# Changing a minibinder against a Bradyrhizobium transglycosylase

Our target was the Transglycosylase SLT domain-containing protein from Bradyrhizobium.

Target sequence: MILLATIALLNIAYQIIRKPTELFAVVGHALDREPAETWARYGPLFRKHSTAAITPELLAALAQVESSGNPVARTYWRWRWSLNPLAIYKPASSAVGLFQMTDPAFVEAARFCVRGNAVTQTGCGSPFLYIRAIPSHAIELASVYLDRQVALVLTLAGDVKPSAQQKQDLAAFIHLCGAGPAAAYARRKFVMIAGTRCGDHLVAGYVGGVNAMKRQFARLAADQDH

Starting binder: MTEAEMFMRGLKRSYYEMKEEGVSDKDIRAVLLFRLSEFADAKPEAMMEYLASMSVEDLKAIIRFVLGLQNGDDEEVESYVENYIP

In silico complex, binder last:
């Protein structure tokens, strides 16, 4: 009977569509990758969407540190342990994708785009067309967000004159701690105070890890040219 | 046009955008599967209504599509995007 077959197929279709959410919660890390693969897959996009302050190697390093180069990364372990099985699998935050961009950061960045390696509002598509799981969108939005936040923080810090490396350290600091603590860091002439924390993270360790990863991507980029 | 229909047209556009940008088939499948599952979780009634409007043939096709996304059958994925999403 066509009605019974239709109901059976409907139920199958609904179940297999819903099951991938549970699968991503358990095995999503299978899309994590080594730095060399991240650079091979996304290097051209990192270059395309970079800015003067936000270099391709910085974007690659942040993607590697935040998501291991996984375009569909989502934080599920930030929710609390509970006797309720449904609470175990809830997303820990709104953070999604290569750079773990949250909803507020996404909404802000989506009003801009990168054209000619500069942040602009001219010639951008509609903000609602951005999707954080799409690699090119994630890379562009991260570059927009960090470039604008670095400029904002430097304004708040006053008359500072950062090197290129200090701007990139500032971008990593902003990504971890937000603009307020980053402005204080810039006012101290980019002196890292030992033991500084943002939540459970040592800031010096995080920035140092990003810089180590940047050097690895610089090596990968140089080897690719040969 | 329903929310699900608009979403599916967005999936098709994303598929071709990622292909043009040189995104690997593995990553394309992962992104499409992730977006589909997130839509179904956020709007389960819209997804059910969309599926309930389908013929038997269309239900078979979307089942092959989702299994293709899961199992790495890029021919099934491409065929569905080209032929079953307006």
């Amino acid at each position: 009977m066509i009605l019974l077959a239709t109901i059976a197929l409907l139920n199958i279709a609904y179940q297999i569509i819903r099951k991938p959410t549970e699968l991503f919660a358990v095995v999503g890390h299978a899309l994590d990758r080594e730095p060399a693969e991240t650079w091979a897959r996304y290097g051209p996009l990192f270059r395309k969407h970079s800015t003067a302050a936000i270099t391709p190697e910085l974007l690659a390093a942040l993607a590697q540190v935040e998501s291991s180069g996984n375009p569909v990364a989502r934080t599920y372990w930030r929710w609390r342990w509970s006797l309720n099985p449904l609470a175990i699998y809830k997303p820990a935050s709104s953070a999604v994708g290569l750079f773990q961009m949250t909803d507020p950061a996404f909404v802000e960045a989506a009003r801009f785009c990168v054209r000619g390696n500069a942040v602009t509002q001219t010639g951008c598509g509609s903000p609602f067309l951005y999707i954080r799981a799409i690699p090119s969108h994630a890379i562009e939005l991260a570059s927009v967000y960090l470039d604008r936040q670095v400029a904002l923080v430097l304004t708040l810090a006053g008359d500072v004159k950062p090197s290129a490396q200090q701007k990139q350290d500032l971008a990593a600091f902003i990504h971890l701690c937000g603009a307020g603590p980053a402005a204080a860091y810039a006012r101290r002439k980019f002196v890292m105070i030992a033991g500084t924390r943002c939540g459970d993270h040592l800031v010096a360790g995080y920035v140092g890890g990003v810089n180590a990863m940047k050097r690895q991507f610089a090596r990968l980029a140089a080897d690719q040219d040969h | 046009m329903t929310e699900a229909e608009m979403f599916m047209r967005g999936l098709k556009r994303s598929y071709y955008e990622m292909k043009e940008e040189g995104v690997s088939d593995k990553d394309i499948r992962a992104v499409l599967l992730f977006r589909l599952s997130e839509f179904a979780d956020a709007k389960p009634e819209a997804m059910m209504e969309y599926l309930a409007s389908m013929s038997v043939e269309d239900l078979k096709a979307i089942i092959r599509f989702v299994l293709g996304l899961q199992n790495g059958d890029d021919e099934e994925v491409e065929s569905y995007v080209e032929n079953y999403i307006p």

Every structure and outcome here was computed, and none was measured.

## 1. E21→D, S24→A and S37→N

With the starting binder as our reference, E21→D, S24→A and S37→N gave a variant predicted to bind on par with it. The shorter D21 kept the hydrogen bond to target S136 and reached target L45. A24, lacking a hydroxyl, lost the bond to target R41, while the N37 amide added bonds to the target backbone at I17, R18 and T21. Gains and losses may have cancelled, and the reference stayed.

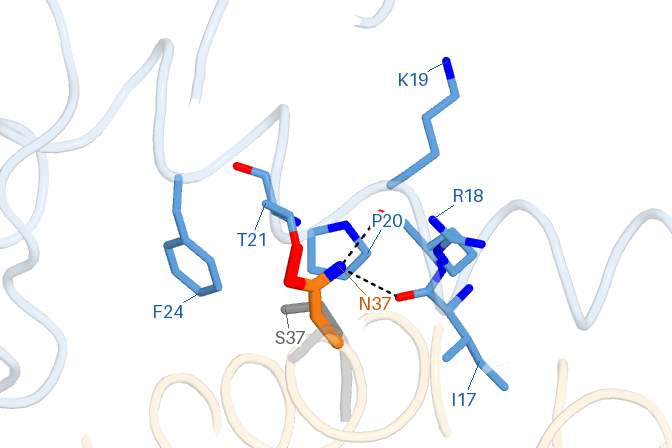
Binder S37→N near target I17, R18, P20 and T21, with the old side chain gray, the new one orange and target residues blue. Each close-up shows one of several predicted models, with close polar atoms joined by dashes; the discussion ignores those that don't recur across predictions.

## 2. S24→E, K26→E and V31→T

S24→E, K26→E and V31→T on the binder: predicted binding fell far below the reference. Before, S24 had hydrogen-bonded to target R41, K26 had held a like charge near that arginine, and V31 had rested against target A133. The variant had no reliable placement, so we had no new contacts to read. A polar threonine may have suited the nonpolar contact poorly, but no change was tested alone.

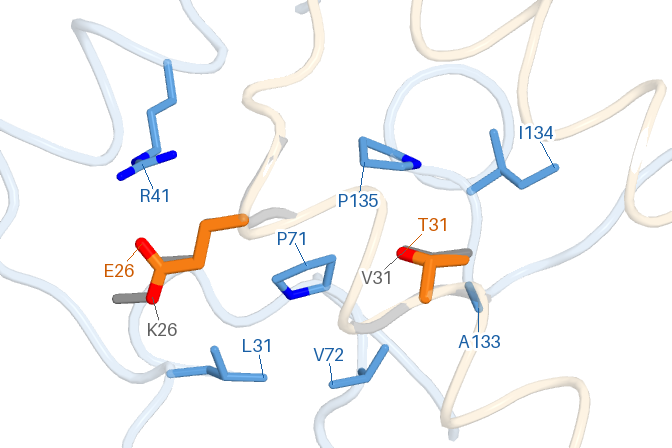
Binder V31→T and K26→E, overlaid on the reference pose, near target L31, R41 and A133.

## 3. V31→F and E38→S

With V31→F and E38→S, the binder ranked far below the reference in predicted binding. Its position on the target was uncertain, leaving only the old contacts as clues. Phenylalanine may have been too bulky where valine met target A133, and a short, neutral serine could not replace the salt bridge from E38 to target R74.

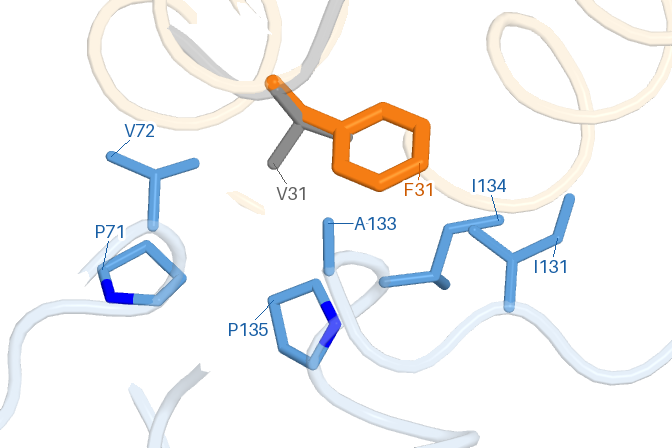
Binder V31→F, overlaid on the reference pose, near target P71, V72, A133 and I134.

## 4. R13→F and L36→P

The R13→F and L36→P variant was predicted to leave the binder far less able to bind. In the reference, R13 lay against target L129 and L36 against target I17; afterward, no dependable complex emerged. Proline was the natural suspect, since it lacks a backbone amide hydrogen and could have disrupted the binder's second helix.

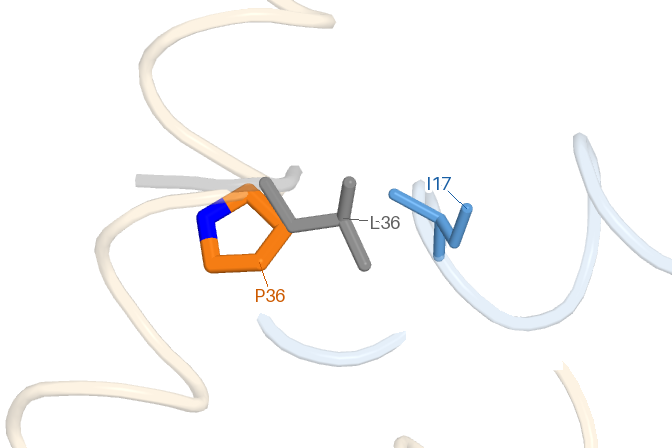
Binder L36→P beside target I17.

## 5. R13→I, S37→Y and V56→Y

In terms of predicted binding, R13→I, S37→Y and V56→Y left the binder level with the reference. I13 let go of target L129. Y37 kept target P20 and traded a hydrogen bond to target T21 for packing against target F24, while Y56, in the fourth helix, added target A5 to T6 and L9. Binder D41 also lost its bond to target T21. The extra aromatic surface perhaps only repaid those losses, and the changes were not kept.

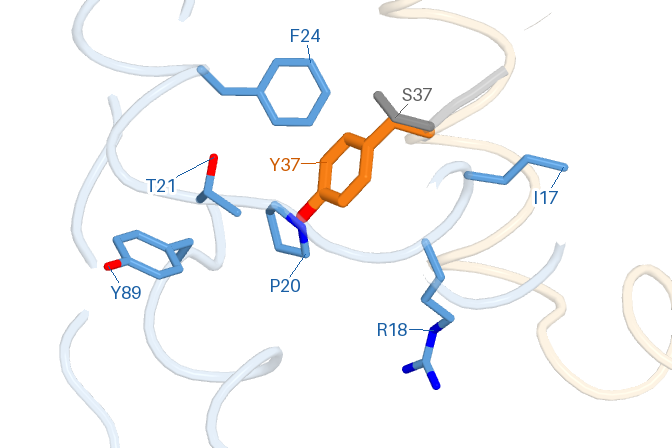
Binder S37→Y near target P20, T21 and F24.

## 6. M18→V and V31→L

M18→V and V31→L on the binder: computed binding dropped steeply against the reference. M18, in the first helix, had only grazed target I134 and P135, and V31 had met target A133. The variant could not be placed with confidence. Threonine, phenylalanine and now leucine at binder position 31 had all accompanied large losses, suggesting a snug fit for valine, although each came with other changes.

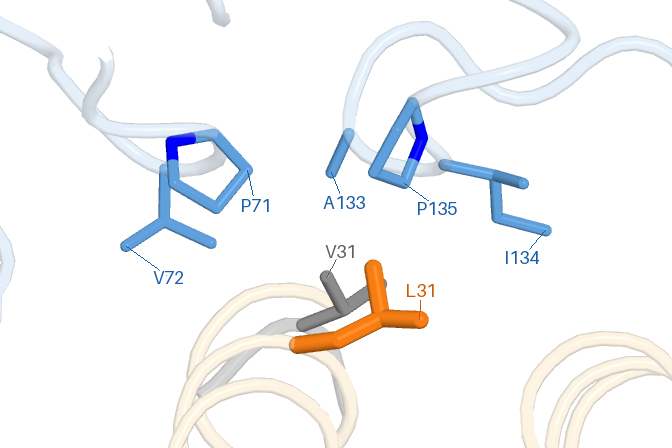
Binder V31→L near target P71, A133, I134 and P135.

## 7. E17→D and D41→S

With E17→D and D41→S, the design was expected to rank far below the reference as a binder. E17 had packed against and hydrogen-bonded to target H137, while D41 had formed a salt bridge with target R18 and a hydrogen bond with target T21. Both replacements were shorter and may have fallen out of reach, but without a trustworthy structure the cause remained open.

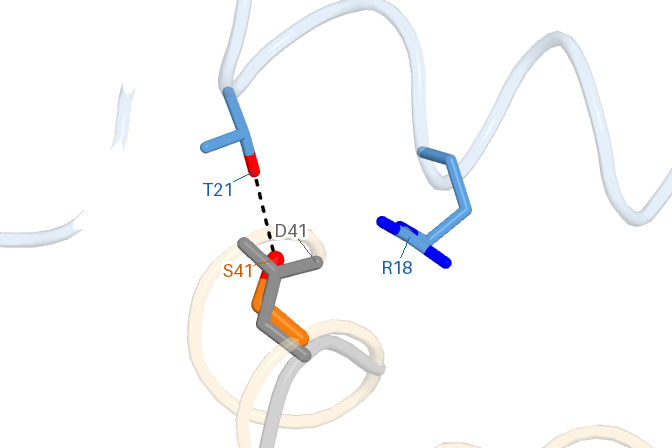
Binder D41→S beside target R18 and T21.

## 8. S14→A and V56→P

The S14→A and V56→P variant was predicted to be about as able to bind as the reference. Where serine had only brushed target I131 and I134, A14 settled against I134, as did binder M18. P56 held target T6 but lost target L9. Proline is often tolerated near the start of a helix, which may have applied here in the fourth. We stayed with the reference.

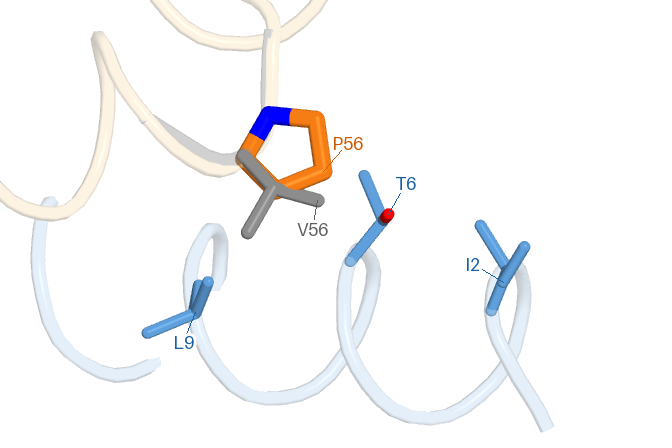
Binder V56→P near target I2, T6 and L9.

## 9. A40→Y and L59→H

As for binding the target, A40→Y and L59→H made a binder computed to be on par with the reference. Alanine had touched target R18; the larger Y40 lay against target Y14 and I17 instead. The more polar H59 kept target L9 but lost L10. Elsewhere, binder Q70 gained a hydrogen bond to the backbone of target I16, and binder D41 lost its bond to target T21. It looked like an even trade, and the reference stood.

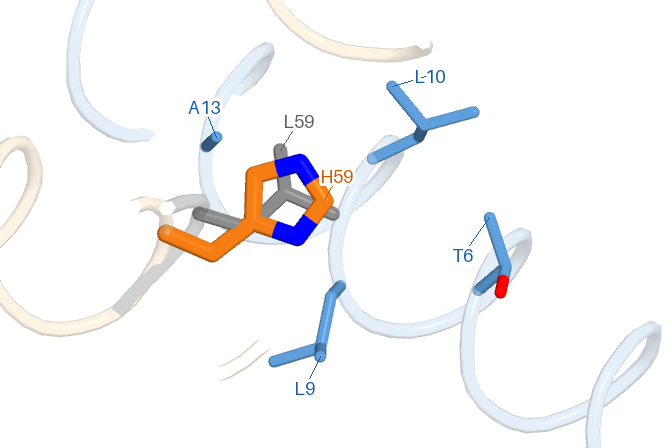
Binder L59→H near target T6, L9, L10 and A13.

## 10. A30→M and A40→E

A30→M and A40→E on the binder: predicted binding was sharply down from the reference. These second-helix alanines had touched target L31 and R18, respectively. Glutamate near arginine might sound attractive, yet no convincing complex resulted. Since position 40 had accepted tyrosine, size there seemed an unlikely explanation; crowding by M30, or a new negative charge beside binder D41, seemed more plausible.

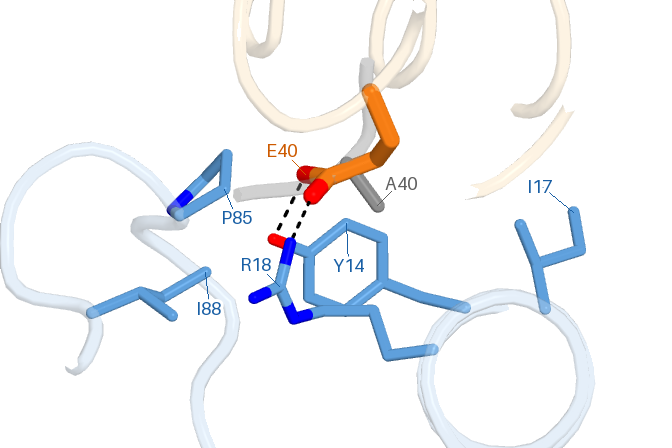
Binder A40→E near target Y14, I17 and R18.

## 11. F34→P and P44→A

With F34→P and P44→A, the binder fell far beneath the reference in modelled binding. F34 had nestled among target F24, V72, V96 and A133, whereas P44, in the third helix, had scarcely reached target Y14 and R18. The new arrangement was unresolved. Proline at 34 probably both emptied a hydrophobic pocket and strained the second helix, though its effect was not isolated.

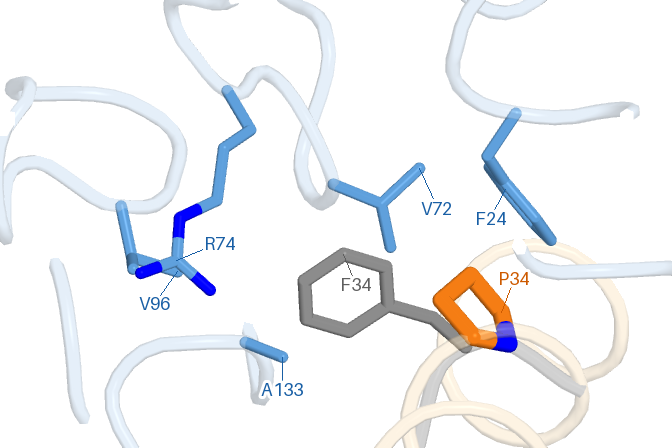
Binder F34→P, overlaid on the reference pose, near target F24, V72, V96 and A133.

## 12. E21→D, D27→E and L51→Y

The E21→D, D27→E and L51→Y variant was expected to be much less able to bind than the reference. D27 had formed salt bridges with target R33 and R41 and a hydrogen bond with target Y42. L51 had sat against target L10, A13, Y14 and I17. No reliable structure showed what replaced these contacts. Because D21 had been tolerated earlier, suspicion fell on a longer acid upsetting the polar network, or tyrosine crowding the leucine's site.

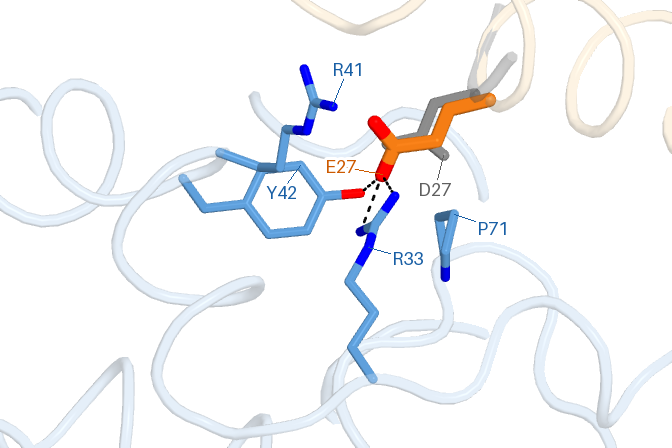
Binder D27→E near target R33, R41, Y42 and P71.

## 13. M6→R and R35→M

In terms of binding the target, M6→R and R35→M were predicted to make the binder superior to the reference. Position 6 had no lasting target contact before or after. M35 packed against target I131 as arginine had, but without bringing a charge to that nonpolar side chain, which may have helped. Binder V31 gained target I134, while binder A30 lost target L31. Neither change could take sole credit, and both entered the new reference.

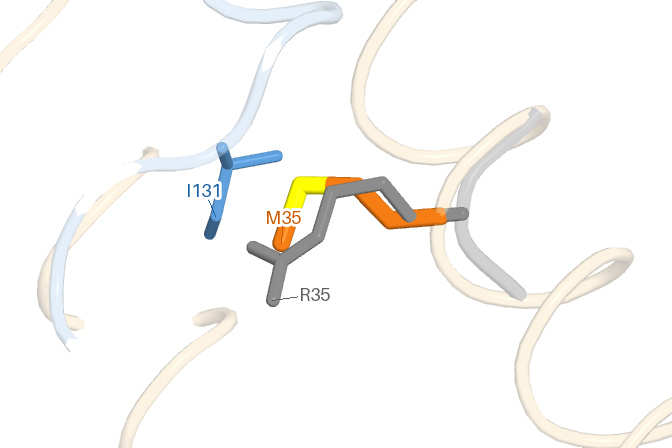
Binder R35→M beside target I131.

## 14. F7→D, S14→A and E21→D

F7→D, S14→A and E21→D on the binder: predicted binding went up against the new reference. Position 7 had no stable target contact either way. A14 touched target I134, as serine did in this reference, and D21 added target L45 while keeping the bond to target S136. Binder M18 and V23 gained target P135, binder A30 regained target L31, and binder S37 lost its bonds to target T21.

Closer nonpolar packing may have helped, but A14 and D21 had each appeared in variants that only tied, so the contacts did not fully explain the gain. This variant became the reference.

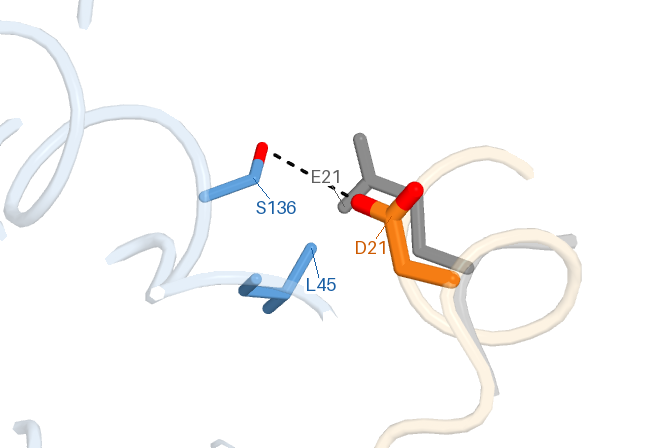
Binder E21→D beside target L45 and S136.

## 15. K26→E and I63→R

With K26→E and I63→R, the binder ranked above the reference in predicted binding. K26 had leaned on target L31; E26 formed a salt bridge with target R41, despite lying near the negative target E37. I63 had packed against target I12, A13 and I16, whereas R63 only skimmed target N11 and I12. Binder L36 shifted from target I17 to I16, and binder D41 lost its salt bridge with target R18.

The new charge pair may have outweighed those losses, though the changes were not separated. The result also suggested that E26 alone had not sunk the second variant. Both changes were kept.

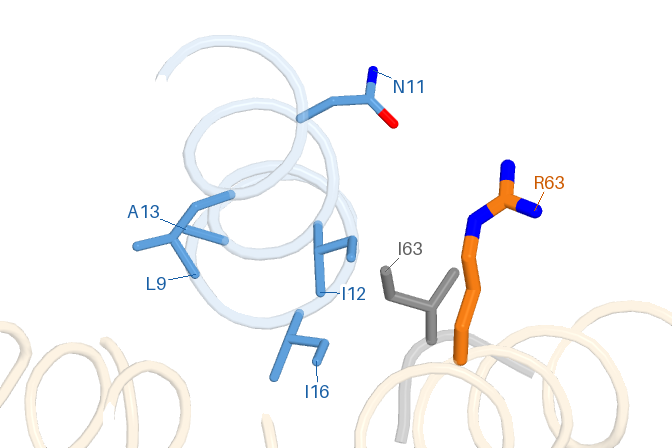
Binder I63→R near target N11, I12, A13 and I16.

## What the predictions favored

That last variant was the best overall, with predicted binding far above the start. It carried M6→R, F7→D, S14→A, E21→D, K26→E, R35→M and I63→R.

Final binder: MTEAERDMRGLKRAYYEMKEDGVSDEDIRAVLLFMLSEFADAKPEAMMEYLASMSVEDLKAIRRFVLGLQNGDDEEVESYVENYIP

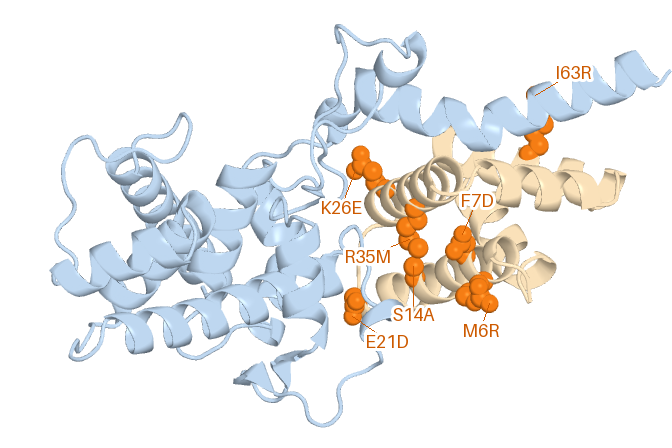
The final complex, with the target pale blue, the binder pale orange and side chains that differ from the start as orange spheres.

In this confidently modelled interface, the binder's second helix supplied the core. The predictions favored acids at binder positions 26, 27 and 38, facing target R41, R33 and R74. Between them, they favored nonpolar side chains: a small A30 against target L31, a compact V31 against target A133 and I134, an aromatic F34 in the hydrophobic pocket, and M35 against target I131.

On one flank, binder A14, M18 and D21 packed against target I134, P135 and L45, while binder E17 hydrogen-bonded to target H137. On the other, hydrophobic binder residues, including L36, M47, M48, L51 and V66, covered target A13, I16 and I17. Binder positions 37, 56 and 59 tolerated quite different side chains without a net predicted gain.

The predictions disfavored variants that put proline in the second helix, replaced V31, enlarged A30 or L51, or altered the acids at 17, 27, 38 and 41. Since changes always came in groups, those warnings applied to combinations. Overall, the favored binder kept its second helix intact, offered acids to the target's arginines, and fitted nonpolar side chains closely to the surface between them.